# Fitting a nanobody to a polar site on a winged helix protein

How does a binder grip a surface that water already suits so well? Our site, on a winged helix DNA-binding domain-containing protein from Micrococcales, is rich in serines and charged side chains, with a phenylalanine and a valine among them. Burying a polar group costs energy unless a partner replaces the water it loses.

The target sequence: MPPALDPVIHPIQRLRICALLDPVTEEEFAALRDLLETSDSALSKQLSALTEAGYASQRRAARGGRSRVWVQLTPTGRRAFRNHVAALTALASHAGDPD

The starting binder, a 126-residue nanobody: EVQLVESGGGLVQPGGSLRLSCAASGFTFSNNYMSWVRQAPGKGLEWIGRISDEGTTLYNPSLKSLVTISRDNSKNTLYLQMNSLRAEDTATYYCARFSYAFGENEIPSAGDMDYWGQGTTVTVSS

This is the structural model for those sequences.
């Protein structure tokens, strides 16, 4: 049997966050908020769930006297996301089988 | 262009009340945490409080009995209600925007605010 779906990653907004973070080292909170067309509070709640699972981390850094928040998948989170995608792919392949 | 424009300042007697407004434009106001900050003549910046996009507030403990922050996302407007004003509340009051969310008890600093209004002056005098 293929790997099981990850209940932390499967909700659509957390899946989208992981998908946006997987190809990069990190991304700014404000950029994620804008790409996801969501609010500060809504994004913060989704990131907290990923952080509690050990899948994401955040760091605060100054630029030109302004604080910015950077978000990344942890090594554990990146593996979990890729495993989840594999499980989704397997599920979709089974659903498409002629029989 | 992001714009924050404060209004409602002026002269008020000690013990009086005043409501300040901040009109926001050039961004999706309903997505951002917002803050009020003040600066008394000859003094540094003093943080008053912040409000989440959902309306949850956190106040400077020394001011929380005197102020109320609210927002009307349908009008892109942030408000500061001040009561029982004293001469020491004389200051320029600024509206400011954040680019990220804060925890329930997390107190922001000036560097966390990425855009500021020009301010409105409140004078509390007999």
């Amino acid at each position: 049997m293929p790997p099981a779906l990850d209940p932390v990653i499967h909700p659509i907004q957390r899946l989208r966050i992981c998908a946006l973070l997987d190809p990069v080292t990190e991304e700014e909170f404000a950029a994620l908020r804008d790409l996801l067309e969501t609010s500060d509070s809504a994004l913060s709640k989704q990131l907290s769930a990923l952080t509690e699972a050990g899948y994401a981390s955040q760091r605060r850094a100054a630029r030109g006297g302004r604080s910015r928040v950077w978000v990344q998948l942890t090594p554990t989170g990146r593996r979990a996301f890729r495993n989840h995608v594999a499980a989704l792919t397997a599920l979709a392949s089974h659903a498409g089988d002629p029989d | 262009e992001v714009q924050l424009v404060e209004s409602g300042g002026g002269l008020v007697q000690p013990g009086g009340s005043l409501r300040l407004s901040c009109a926001a434009s050039g961004f999706t106001f309903s997505n951002n945490y917002m803050s009020w900050v003040r600066q008394a003549p000859g003094k540094g910046l003093e943080w008053i409080g912040r409000i989440s996009d959902e309306g949850t507030t956190l106040y400077n403990p020394s001011l929380k009995s005197l102020v109320t922050i609210s927002r009307d996302n349908s009008k892109n407007t942030l408000y500061l209600q001040m009561n029982s004003l004293r001469a020491e509340d004389t200051a320029t009051y600024y509206c400011a925007r954040f680019s990220y969310a804060f925890g329930e008890n997390e107190i922001p600093s000036a560097g966390d605010m990425d855009y500021w209004g020009q301010g409105t002056t409140v004078t509390v005098s007999s």

All structures, and every shift in binding, are computed rather than measured. Each step changes the parent sequence, meaning the best design so far. Numbering runs sequentially along each chain, without an antibody scheme, and the binder's recognition loops are CDR1, CDR2 and CDR3.

## CDR2 and the rim of the interface

Step 1. True or false: D to G at position 53 favours binding.

Prediction: false, it strongly disfavours it. In CDR2, D53 hydrogen bonds to the target's S39 and S41, including the backbone of S41. Glycine has no side chain to do this, which may be why the variant cannot be placed reliably.

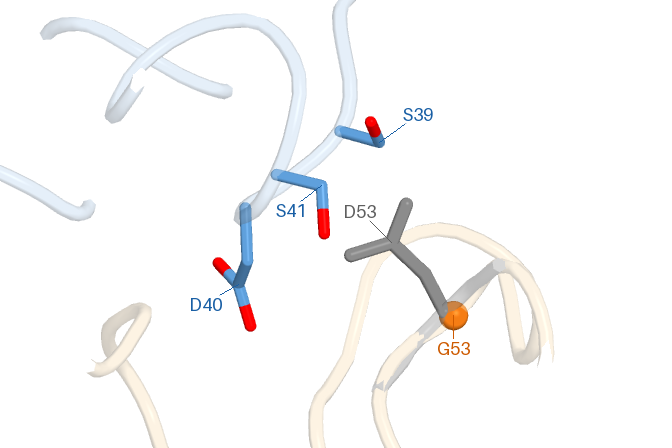
D to G at position 53, overlaid on the parent's pose, with the old side chain gray, the new residue orange and target S39, D40 and S41 blue. In every panel, a dashed line is a polar contact in that particular model; some don't hold up in repeat predictions, and the text doesn't count them.

Step 2. Is D to N at position 114 tolerated without loss of affinity?

Prediction: no, much is lost. The binder's D114 only grazes target R66, yet the amide version has no convincing binding mode. Losing the attraction between opposite charges is a possible cause.

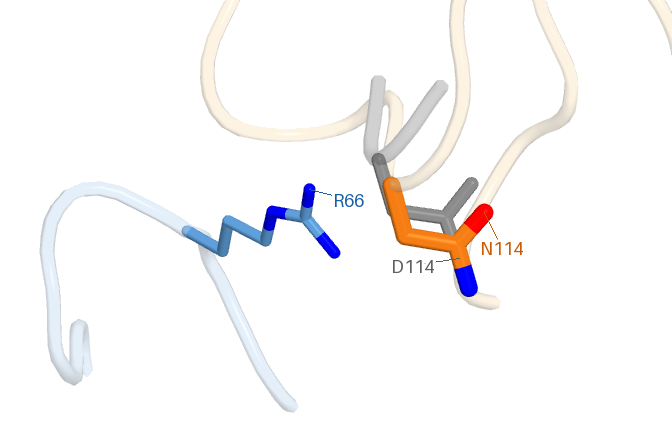
D to N at position 114, beside target R66.

Step 3. Does S to F at position 30 favour binding or disfavour it?

Prediction: it disfavours it heavily. S30 in CDR1 just brushes target S39, and with phenylalanine the binder's placement becomes uncertain. So faint a contact does not explain the loss.

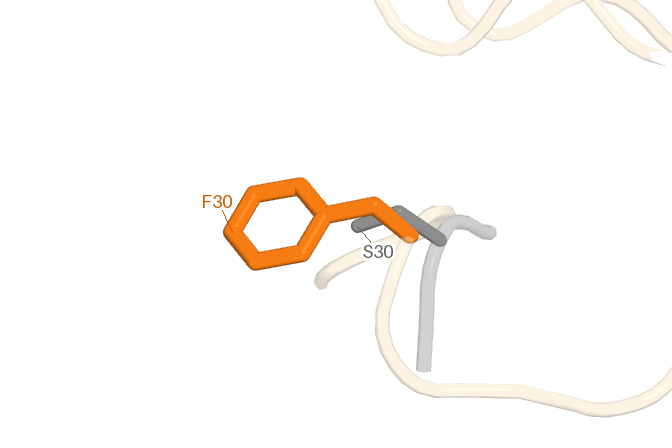
S to F at position 30, with no target residue near enough to draw.

## CDR3 at the hydrophobic patch

Step 4. Is Y to F at position 100 affinity-enhancing, affinity-reducing or neutral?

Prediction: strongly enhancing, and the change enters the parent sequence. Both rings lie against target F29, R60, S67 and V69, so this partly greasy patch may prefer a ring with no hydroxyl to bury. Elsewhere, binder D112 gains a salt bridge to target R60, while binder Y33 loses its hydrogen bond to target S41.

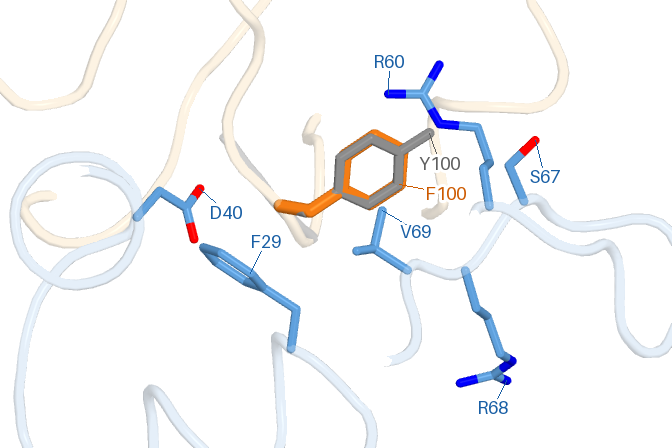
Y to F at position 100, among target F29, R60, S67 and V69.

Step 5. True or false: A to E at position 101 improves binding.

Prediction: false, binding is far weaker. The binder's small A101 rests against target D40. Glutamate would bring bulk and a like charge to that spot, a plausible reason why no dependable complex emerges.

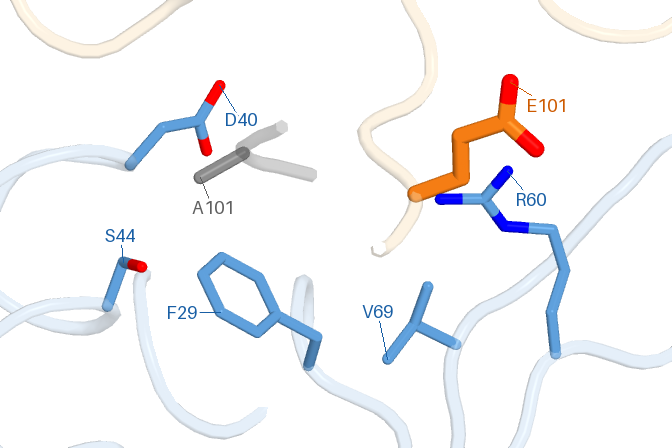
A to E at position 101, overlaid on the parent's pose near target F29, D40 and S44.

Step 6. Are F to S at position 100 and E to Q at position 106 tolerated together?

Prediction: no, affinity falls sharply. Serine still touches target F29 and V69 but not R60 or S67, and glutamine gives up E106's salt bridge to R60. Binder S99 switches its hydrogen bond from target R33 to S67, and binder F102 meets target L47 and Q58. Either change could be responsible.

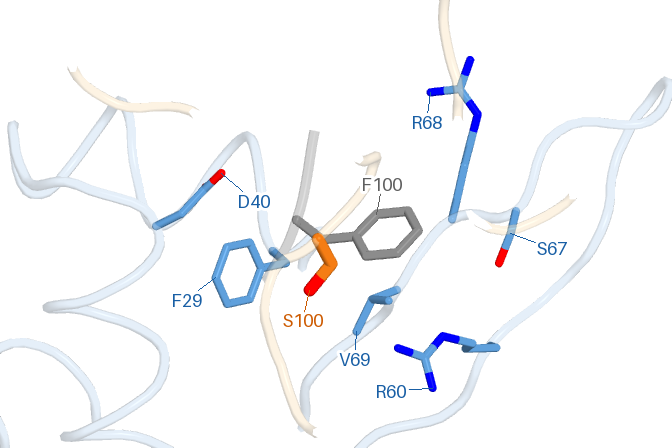
F to S at position 100, with target F29, R60, S67 and V69.

## CDR1 and CDR2 around target D40

Step 7. Does D to L at position 53 help binding or hurt it?

Prediction: it hurts badly, leaving no trustworthy pose. Leucine removes a negative charge that sits close to target D40 but, like glycine, offers no side-chain hydrogen bonds to S39 and S41. Those bonds seem to outweigh the repulsion.

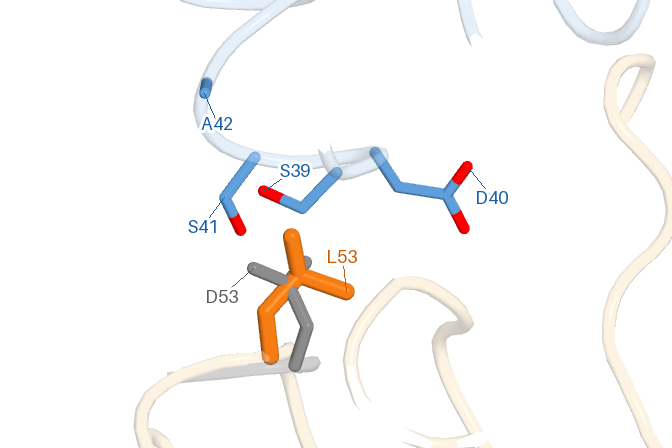
D to L at position 53, overlaid on the parent's pose by target S39, D40 and S41.

Step 8. How should we categorise N to H at position 32?

Prediction: affinity-enhancing, so H32 is carried forward. Both versions of this CDR1 residue make only glancing contact with target R33 and D40, which leaves the gain unexplained.

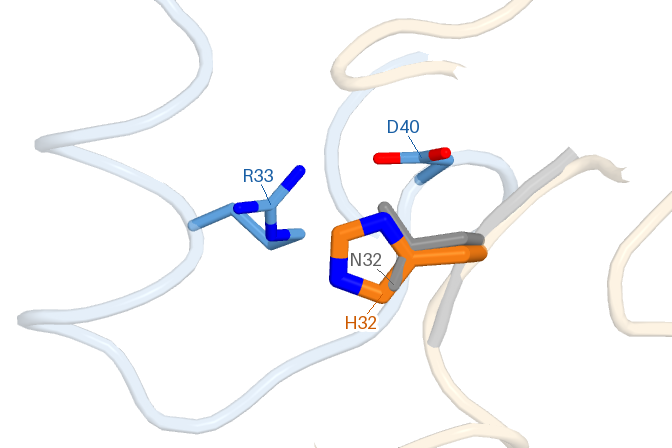
N to H at position 32, near target R33 and D40.

Step 9. True or false: H to S at position 32 favours binding.

Prediction: false, it disfavours it. Serine skims the same target residues, and binder Y33 even recovers its hydrogen bond to target S41. Again, the contacts do not show why histidine does better.

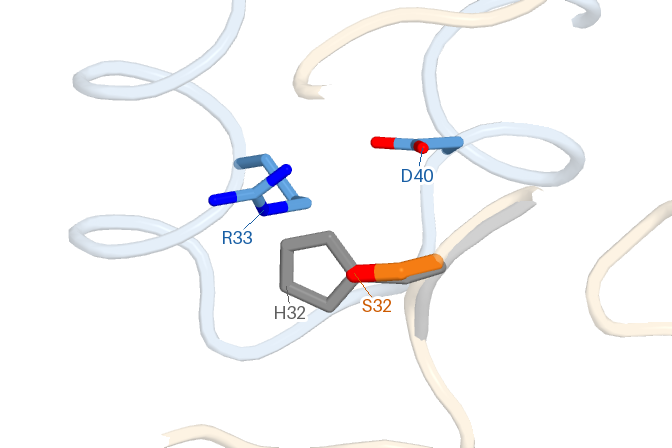
H to S at position 32, near target R33 and D40.

Step 10. Can the binder take Y to D at position 33 and G to L at position 111 without losing affinity?

Prediction: no, the loss is large. Both positions keep their backbone hydrogen bonds, and L111 adds contact with target G65. Aspartate, however, replaces a ring lying against target D40 and S41 with a like charge beside D40. That looks costly, though the changes are not tested separately.

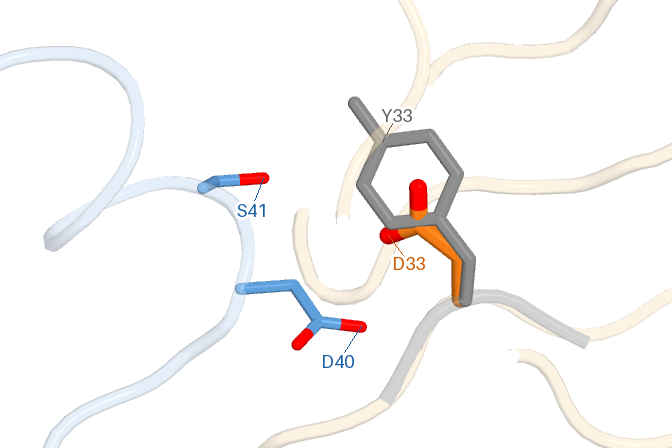
Y to D at position 33, facing target D40 and S41.

Step 11. Does N to H at position 31, with G to R at position 111, favour binding or disfavour it?

Prediction: it favours it, and both join the parent sequence. H31 keeps the asparagine's hydrogen bonds to the target backbone at T38 and D40, and extends its packing to E37. R111 preserves the backbone pairing with target S67. The wider packing may help, but neither change can claim the credit alone.

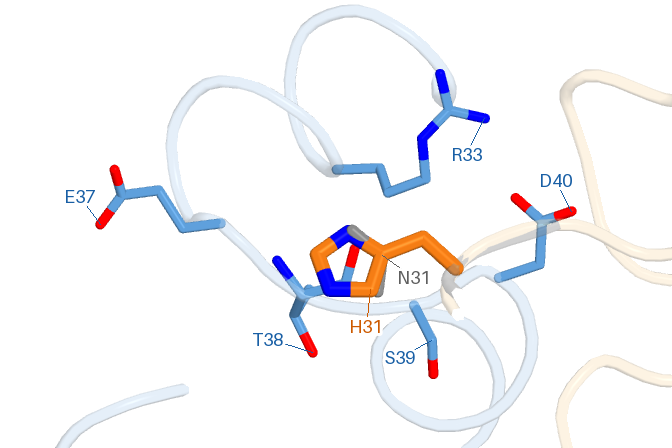
N to H at position 31, alongside target E37, T38, S39 and D40.

## The aromatic contacts and the target's arginines

Step 12. Is F to N at position 100 enhancing, reducing or neutral for affinity?

Prediction: greatly reducing. Like serine, asparagine reaches target F29 and V69 but loses R60 and S67, and a salt bridge from binder D112 to R60 does not rescue it. Covering this patch appears to take a large nonpolar side chain.

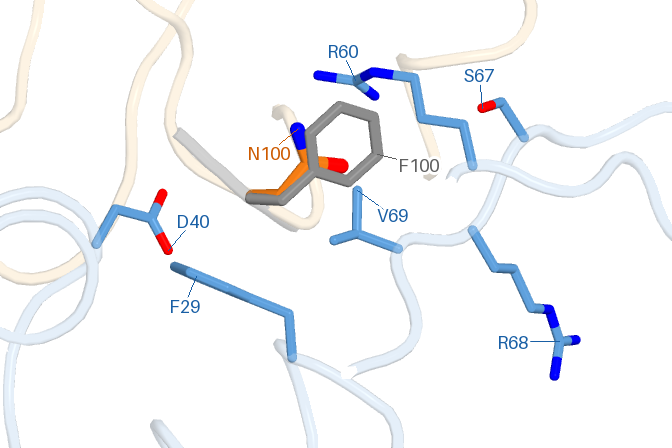
F to N at position 100, among target F29, R60, S67 and V69.

Step 13. True or false: Y to W at position 33 strengthens binding.

Prediction: false, binding is about the same, and Y33 stays. Tryptophan keeps the packing and backbone hydrogen bond with target D40, and trades packing against S41 for a hydrogen bond. There seems to be room for a larger ring, but no reward.

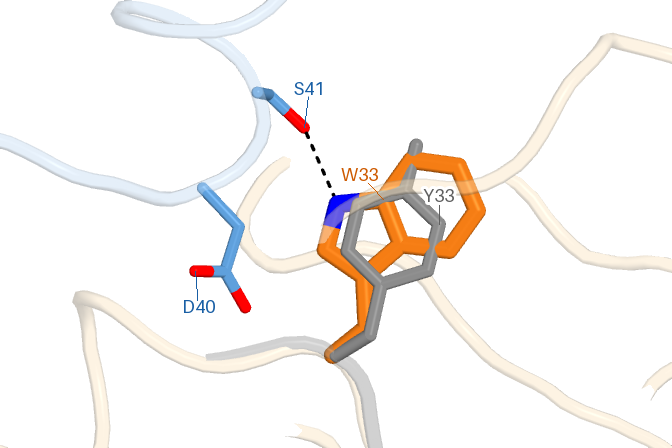
Y to W at position 33, facing target D40 and S41.

Step 14. Is E to D at position 106 tolerated?

Prediction: no, affinity drops. This CDR3 residue keeps its charge but loses the salt bridge to target R60, probably because aspartate is one carbon shorter. Binder H31 also loses touch with target E37.

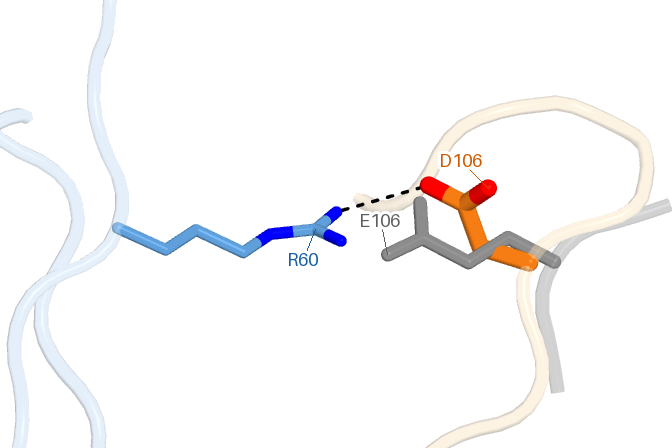
E to D at position 106, with target R60.

Step 15. Does S to Y at position 99 work for binding or against it?

Prediction: strongly against it. The backbone bond to target R33 survives, and tyrosine adds packing with target E28, A30 and R68, plus hydrogen bonds to E28 and R68. Binder Y33 also bonds to target S41 again. These gains do not explain the result; crowding or the cost of dehydrating charged groups might.

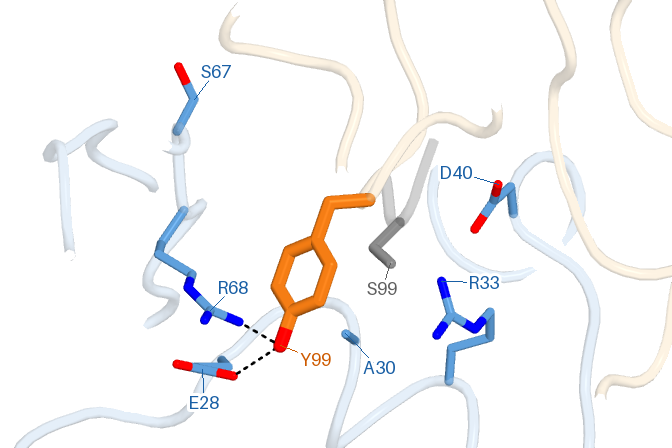
S to Y at position 99, among target E28, A30, R33 and R68.

Step 16. Which category fits Y to F at position 33?

Prediction: roughly affinity-neutral, so the parent sequence stands. Phenylalanine reproduces tyrosine's contacts with target D40 and S41, suggesting that the hydroxyl contributes little.

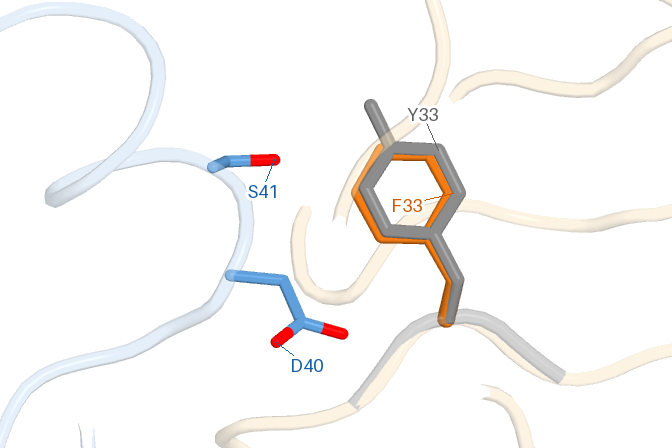
Y to F at position 33, facing target D40 and S41.

Step 17. True or false: E to W at position 106 favours binding.

Prediction: false, binding weakens. Tryptophan leans on target R60 but cannot form a salt bridge. Together with the aspartate result, this suggests that both charge and reach matter.

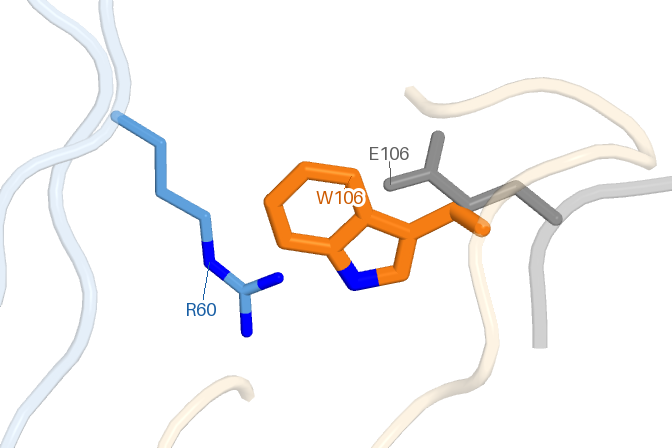
E to W at position 106, beside target R60.

## The loops facing target R33 and S41

Step 18. Is affinity preserved with Y to K at position 33 and S to R at position 99?

Prediction: no, it falls steeply, and no reliable pose is found. The pair removes the ring next to target D40 and puts a long cation near target R33. Lost packing, repulsion or both could be at work.

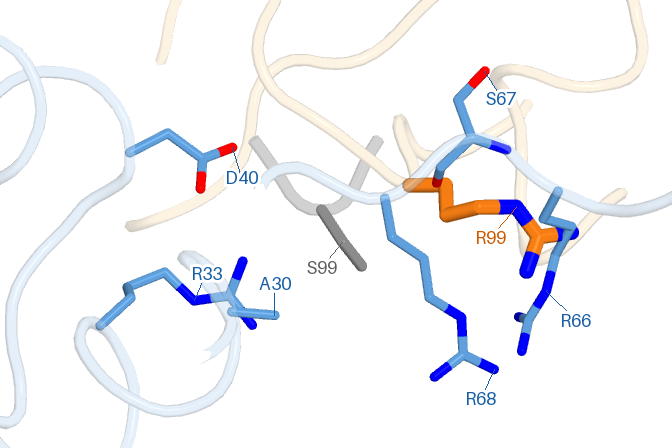
S to R at position 99, overlaid on the parent's pose near target A30, R33 and R68.

Step 19. Do S to Y at position 52 and D to H at position 53 favour binding or disfavour it?

Prediction: they strongly disfavour it, and the binding mode becomes unclear. Binder S52 hardly meets target S41, whereas D53 hydrogen bonds to both S39 and S41. Losing the aspartate could be enough, as earlier steps suggest, though the bulky tyrosine may contribute.

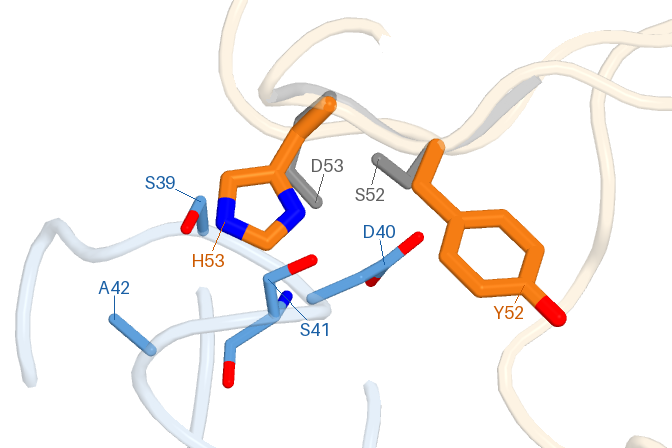
S to Y at position 52 and D to H at position 53, overlaid on the parent's pose by target S39, D40 and S41.

## The whole interface

The best design comes from step 11 and carries H31, H32, F100 and R111. It has a confidently modelled interface and is predicted to bind far better than the start.

Its sequence: EVQLVESGGGLVQPGGSLRLSCAASGFTFSHHYMSWVRQAPGKGLEWIGRISDEGTTLYNPSLKSLVTISRDNSKNTLYLQMNSLRAEDTATYYCARFSFAFGENEIPSARDMDYWGQGTTVTVSS

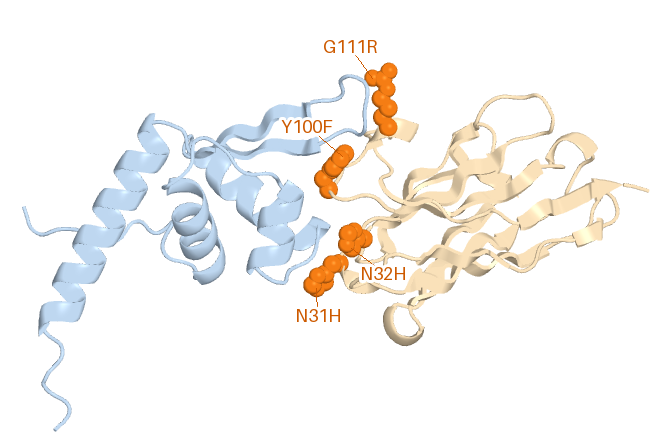
The final complex, with the target pale blue, the binder pale orange and side chains that differ from the start as orange spheres.

So what does this target want? The predictions favour phenylalanine at binder position 100, covering the patch around target F29 and V69, over tyrosine or small polar residues. They favour aspartate at 53 to hydrogen bond with the target's serines, and glutamate at 106 to reach its R60. Position 33 suits an aromatic ring against target D40, with Y, F and W about equal.

At the rim, the predictions prefer binder S30, H32 and D114, although their contacts are faint. H31 and R111, which both bond to the target's backbone, are supported only as a pair.

The predictions argue against a new acid beside target D40, a bulky residue at binder position 99, and any of the tested replacements for D53. On this polar site, well-placed hydrogen bonds and charges appear to count for more than added contact.